The target is a bacterial PIN domain-containing protein.

Target sequence: MLIDSNLIIYATQPPYTQLRSWLVNYATHYSAISRLETLGYHRLSEAEKQAIMAILDNLDVLMINKVTLEIAVALRQQRKMSVGDALIAATCLDSDLPLATANIKDFEWIEGLVIHNPLELGS

Starting minibinder sequence: SLFRELMRQARGLTRRLRRVVADGGLSRAEKRARIVALSLELADLMLGFGYDPALRAERTDANKAEFKRAYFERRAVAAQQQ

Every structure here is computed, and every effect on binding is a prediction drawn from the modelled interface, not a measurement.

Binder R75, on helix 4, lies against target V24, N25 and T28 and hydrogen bonds to the backbone of A27. Is predicted binding increased, decreased or unchanged by R75W?

Decreased. The starting design remains the incumbent, the best design so far. The mutant cannot be placed on the target with confidence, so its contacts are unknown. A rigid indole probably cannot reproduce arginine's long reach to the target backbone.

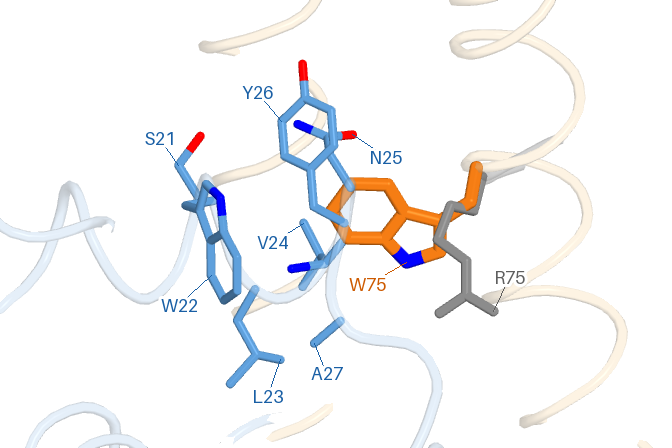
R75W is laid onto the starting pose, with the old side chain gray, the new one orange and target residues S21 through A27 blue. In every panel, a dashed line is a polar contact in that particular model; the text goes by what most predictions agree on, which may be fewer bonds.

Binder A43, on helix 2, touches target R20. Does A43F weaken the predicted interaction?

No, the modelled interaction tightens greatly, and this mutant becomes the incumbent. F43 keeps the contact with target R20 and also reaches V24 and I55. Nearby, binder S39 and L42 now meet target V24, and binder L40 meets target R20. The ring appears to fill a hydrophobic space that alanine leaves empty, seating the helix more closely.

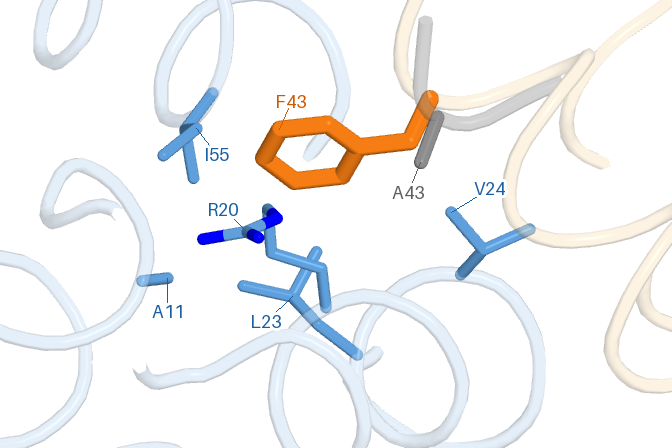
A43F is shown with target A11, R20, L23, V24 and I55.

Binder S39, on helix 2, sits against target S21 and V24 and hydrogen bonds to N25. Is the S39T mutant predicted to be a stronger binder than the incumbent, or a weaker one?

A far weaker one in the prediction, with no reliable pose. Threonine keeps the hydroxyl, so the likely trouble is its extra methyl group, which may crowd a close-fitting spot.

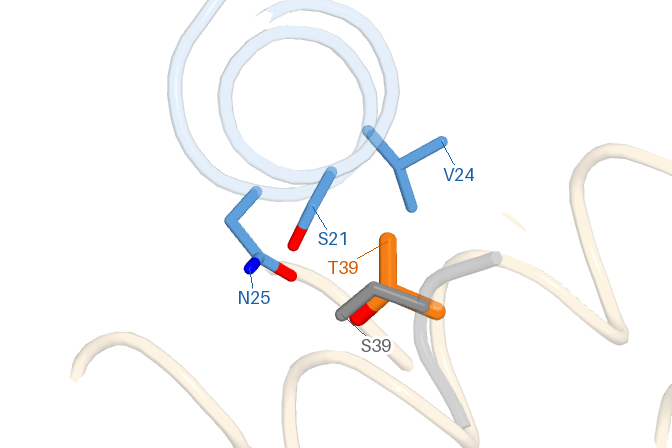
S39T is laid onto the incumbent's pose beside target S21, V24 and N25.

While binder S39 nestles against target S21, V24 and N25, the binder's terminal Q82 only grazes target Y26. Does S39Y/Q82F leave predicted binding increased, decreased or unchanged?

Sharply decreased, and no dependable complex emerges. Neither substitution is tested alone, but a bulky tyrosine at position 39 would fit the crowding suggested by threonine.

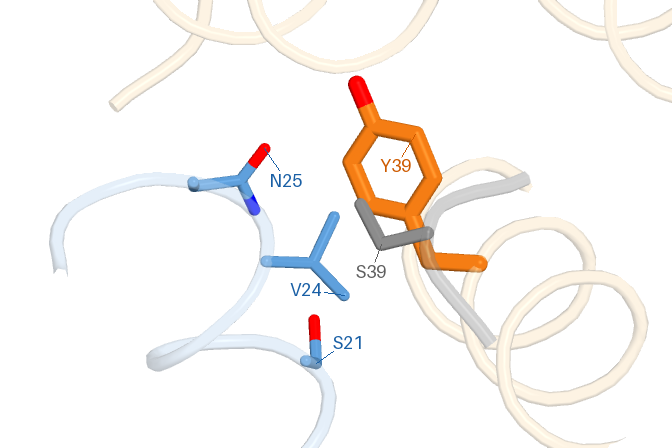
S39Y is shown with target S21, V24 and N25.

Binder F43 rests among target R20, V24 and I55. Is F43H expected to weaken the interaction?

Yes, it weakens the predicted interaction severely and leaves the pose uncertain. Histidine keeps a ring but is smaller and more polar. Together with the alanine result, this suggests that the site needs both bulk and hydrophobicity.

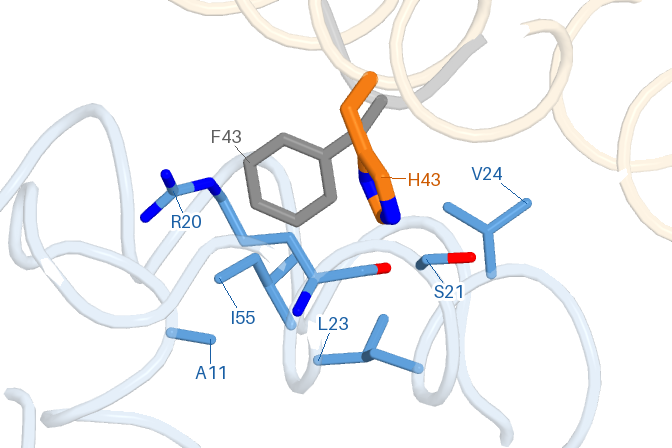
F43H is laid onto the incumbent's pose among target A11, R20, S21, L23, V24 and I55.

Binder Y51, on helix 2, leans on target Q50. Which better describes the Y51Q mutant in the prediction: a stronger binder or a weaker one?

A far stronger predicted binder, and the new incumbent. Binder Q51 hydrogen bonds to the backbone of target A47 and touches target Q50 and A51. Binder F43 also gains contact with target A11, and binder K64 with target D57. A slim, flexible amide can probably reach a backbone partner that tyrosine's hydroxyl cannot.

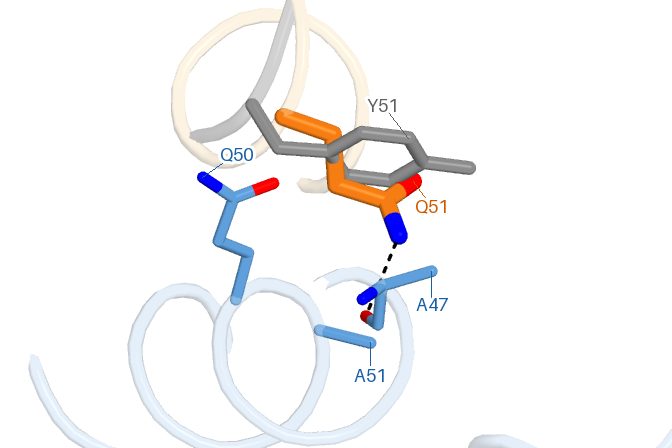
Y51Q is shown with target A47, Q50 and A51.

Binder K64, on helix 4, lies against target D57 and forms a salt bridge with it. How would you classify predicted binding after K64E: increased, decreased or unchanged?

Greatly decreased, with no trustworthy placement of the binder. Reversing the charge presumably replaces an attraction to target D57 with repulsion between two carboxylates.

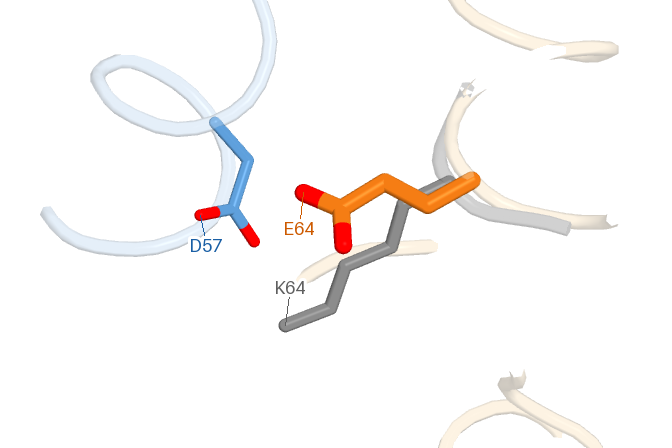
K64E is laid onto the incumbent's pose beside target D57.

Binder Q51 hydrogen bonds to the backbone of target A47 and touches target Q50 and A51. Does Q51F weaken the modelled interaction?

Yes, by a wide margin. F51 touches target A47 and Q50, but its side chain cannot make the hydrogen bond. The packing of binder F43 against target A11, and of binder K64 against target D57, also disappears. This reversal supports the idea that glutamine's polar contact helps position the whole binder.

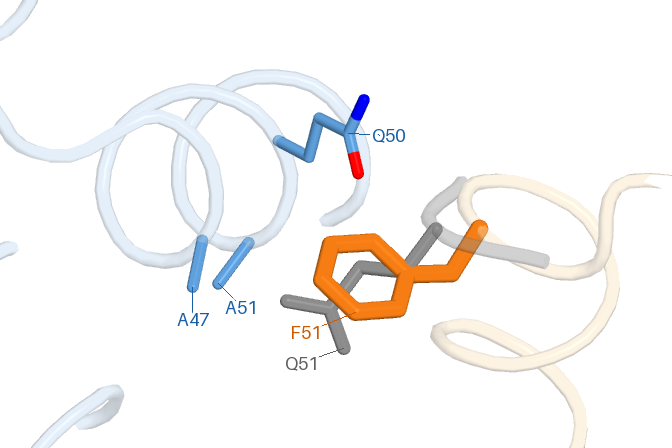
Q51F is shown with target A47, Q50 and A51.

Binder Q51 bonds to the target backbone at A47. In the incumbent, binder R75 does so at N25 and A27, while lying along target V24, N25, Y26 and T28. Is Q51L/R75A predicted to make a stronger binder or a weaker one?

A much weaker one, and the modelled pose shifts. Binder L51 now touches target P14, binder A75 has no lasting contact, and binder K64 loses its packing against target D57. Removing both backbone anchors may let the binder slide, though the share of each substitution is unknown.

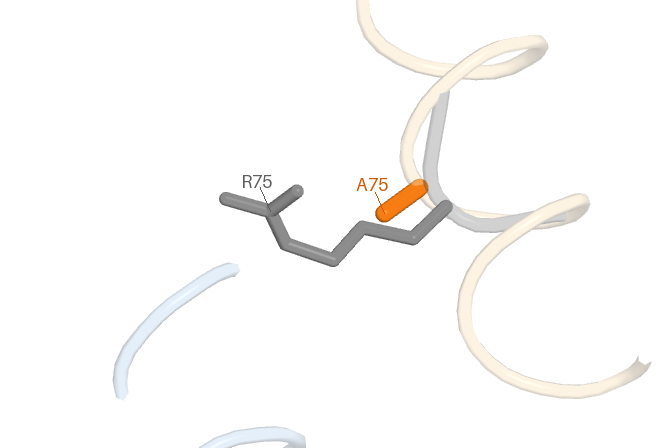
R75A is shown with the old binder laid onto the new pose and no target residue near enough to draw.

Binder R32, on helix 2, has no consistent target partner, whereas binder K64 pairs with target D57. Is computed binding increased, decreased or unchanged by R32N/K64Y?

Steeply decreased, and the pose is unresolved. Loss of the salt bridge is a plausible cause, in line with K64E, but R32N may also contribute.

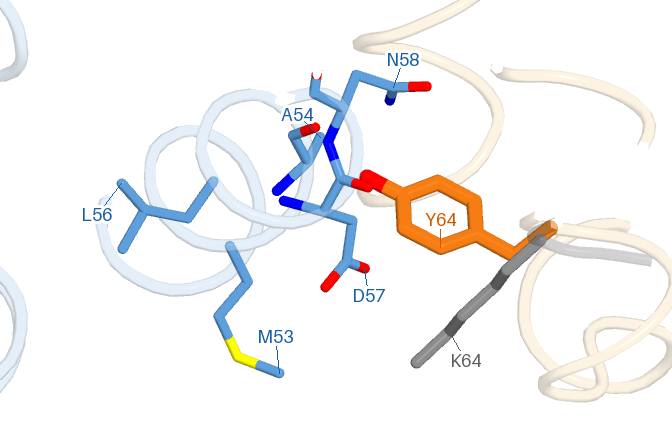
K64Y is laid onto the incumbent's pose near target M53, A54, L56, D57 and N58.

Binder F67, on helix 4, presses against target N58. Does F67M weaken the predicted interaction?

Yes, greatly, and no convincing bound arrangement is found. Methionine is hydrophobic too, so the broad, rigid face of the ring may be what matters, either for covering target N58 or for bracing the binder's own helices.

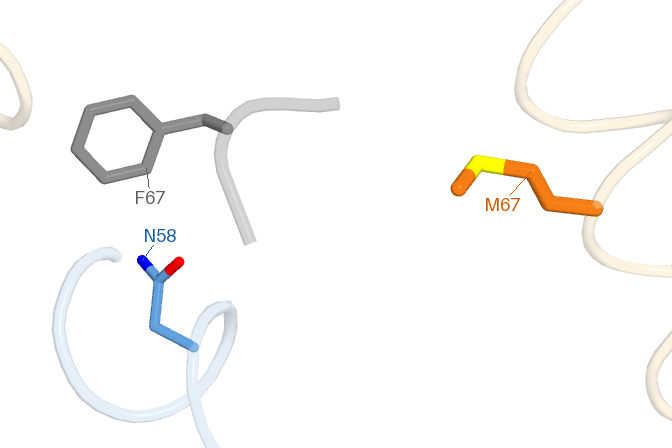
F67M is laid onto the incumbent's pose beside target N58.

Binder K68 touches target N58, hydrogen bonds to the backbone of L59 and forms a salt bridge with D60. A turn away, binder K64 pairs with target D57. Should K64R/K68E give a stronger predicted binder or a weaker one?

A far weaker one, without a reliable modelled pose. K68E would put a negative charge near target D60, which makes repulsion a reasonable guess. K64R keeps its charge but changes shape, and the two effects cannot be separated.

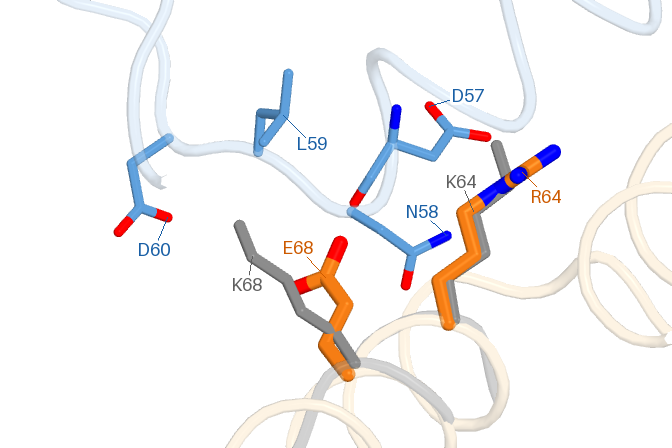
K64R/K68E is laid onto the incumbent's pose beside target D57, N58, L59 and D60.

On helix 2, binder V36 just brushes target S21, and binder L47 rests on target A51. Does V36N/L47I leave predicted binding increased, decreased or unchanged?

Increased, and both substitutions join the incumbent. Binder N36 sits against target S21 and hydrogen bonds to N25, while binder I47 keeps the contact with target A51. Binder R75 gains a hydrogen bond to the backbone of target V24, and binder Q51 loses touch with target A51. The gain could come from the added polar contacts, from isoleucine's fit, or from both.

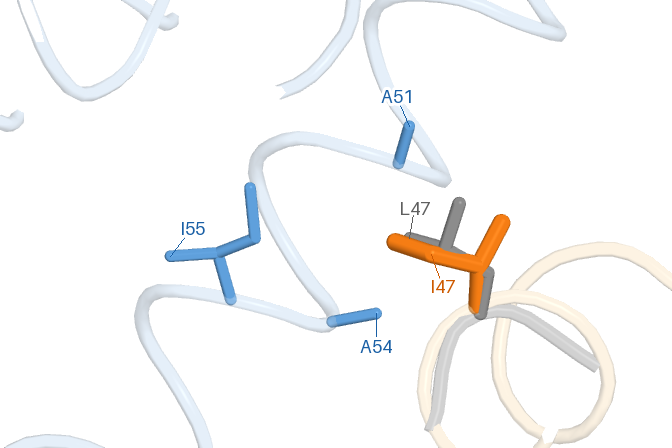
L47I is shown with target A51, A54 and I55.

Binder F72, on helix 4, lies against target D60, and Q81, in the binder's tail, makes no stable contact. Is F72K/Q81V expected to weaken the interaction?

No, the predicted interaction tightens, and this mutant takes over as the incumbent. Binder K72 forms a salt bridge with target D60, while binder V81 still lacks a partner. Binder K64 loses its packing on target D57 but keeps the salt bridge, and binder R75 loses its bond to target V24. Lysine plausibly suits an aspartate better than a phenyl ring does, although its effect is not isolated from Q81V.

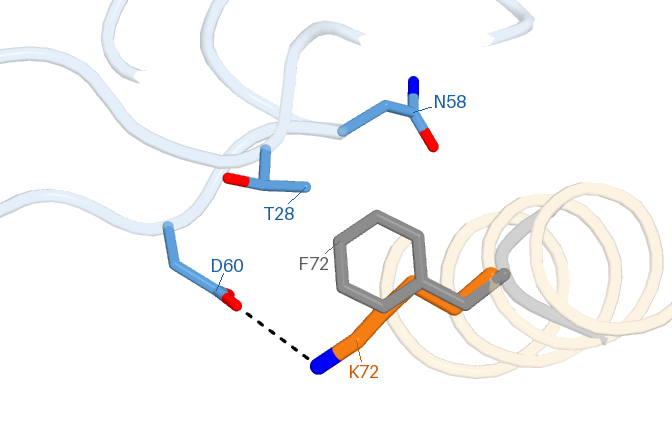
F72K is shown with target T28, N58 and D60.

Binder N36 touches target S21 and hydrogen bonds to N25. Is the N36T mutant a stronger predicted binder than the incumbent, or a weaker one?

Neither; it is predicted to bind about equally, and the incumbent keeps N36. T36 only skims target S21, and the hydrogen bond is gone. That bond therefore seems dispensable, a reason not to credit it with the gain from V36N/L47I.

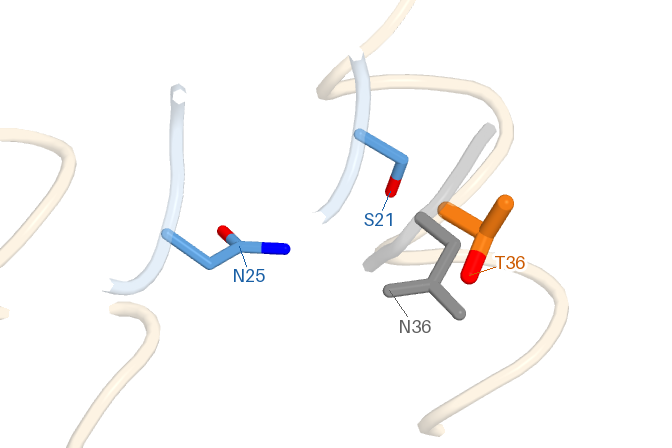
N36T is shown with target S21 and N25.

Binder K68 contacts target N58 and the backbone of L59, and now shares target D60 with binder K72. Is predicted binding increased, decreased or unchanged by K68F?

Essentially unchanged, so K68 stays. F68 lies across target N58, L59 and D60, and binder K64 again packs against target D57. The hydrogen bond to target L59 and both salt bridges to D60 are lost. Broader packing may make up for those polar contacts, so a positive charge does not appear essential here.

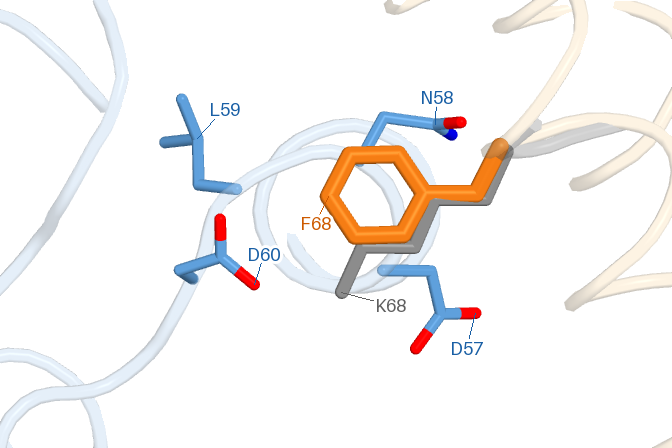
K68F is shown with target D57, N58, L59 and D60.

Binder F67 still lies against target N58. Does F67S weaken the modelled interaction?

Yes, it weakens the predicted interaction greatly, even though S67 hydrogen bonds to target N58. Binder K64 loses its salt bridge to target D57, binder L40 leaves target S21, and binder Q51 shifts its packing from target Q50 to A47. Binder R56 picks up a salt bridge to target E46 and a contact with Q50. As with methionine, losing the ring seems to unsettle the interface, and the new polar contacts do not compensate.

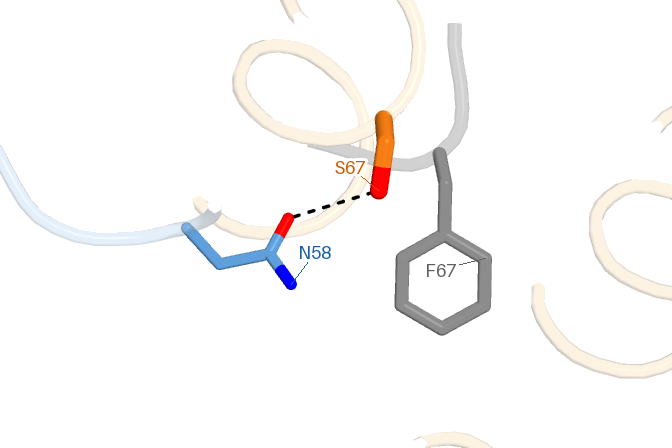
F67S is shown with target N58.

The best design overall carries V36N/A43F/L47I/Y51Q/F72K/Q81V. Its interface is modelled with confidence, and it is predicted to bind far better than the start.

Final sequence: SLFRELMRQARGLTRRLRRVVADGGLSRAEKRARINALSLELFDLMIGFGQDPALRAERTDANKAEFKRAYKERRAVAAQVQ

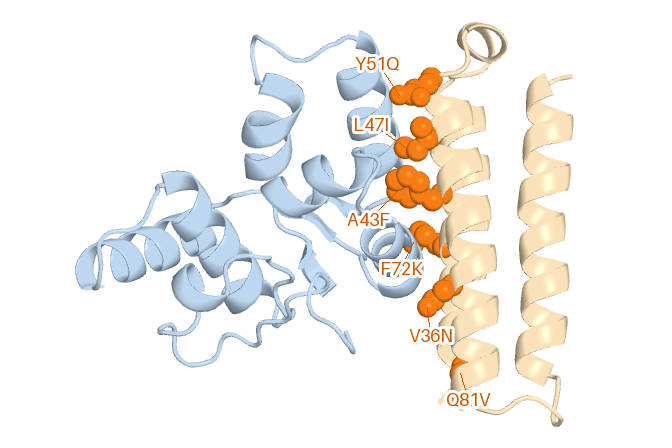
The final complex has the target in pale blue and the binder in pale orange, with side chains that differ from the start as orange spheres.

Against this target, the predictions favor a hydrophobic center on binder helix 2. Phenylalanine at position 43 reaches target A11, R20, V24 and I55, flanked by binder L40, L42, M46 and I47. On either side, they favor a small serine at position 39, facing target N25, and glutamine at 51, reaching the backbone of target A47. Position 36 accepts asparagine or threonine.

On binder helix 4, they favor lysine at 64 opposite target D57, phenylalanine at 67 against target N58, and arginine at 75 for the backbone of target A27. Near target D60, position 68 accepts lysine or phenylalanine, and lysine at 72 is part of a favorable pair of substitutions.

The predictions argue against anything larger than serine at binder position 39, alanine or histidine at 43, an aromatic ring at 51, loss of the ring at 67, tryptophan at 75, and acidic side chains facing target D57 or, less certainly, D60.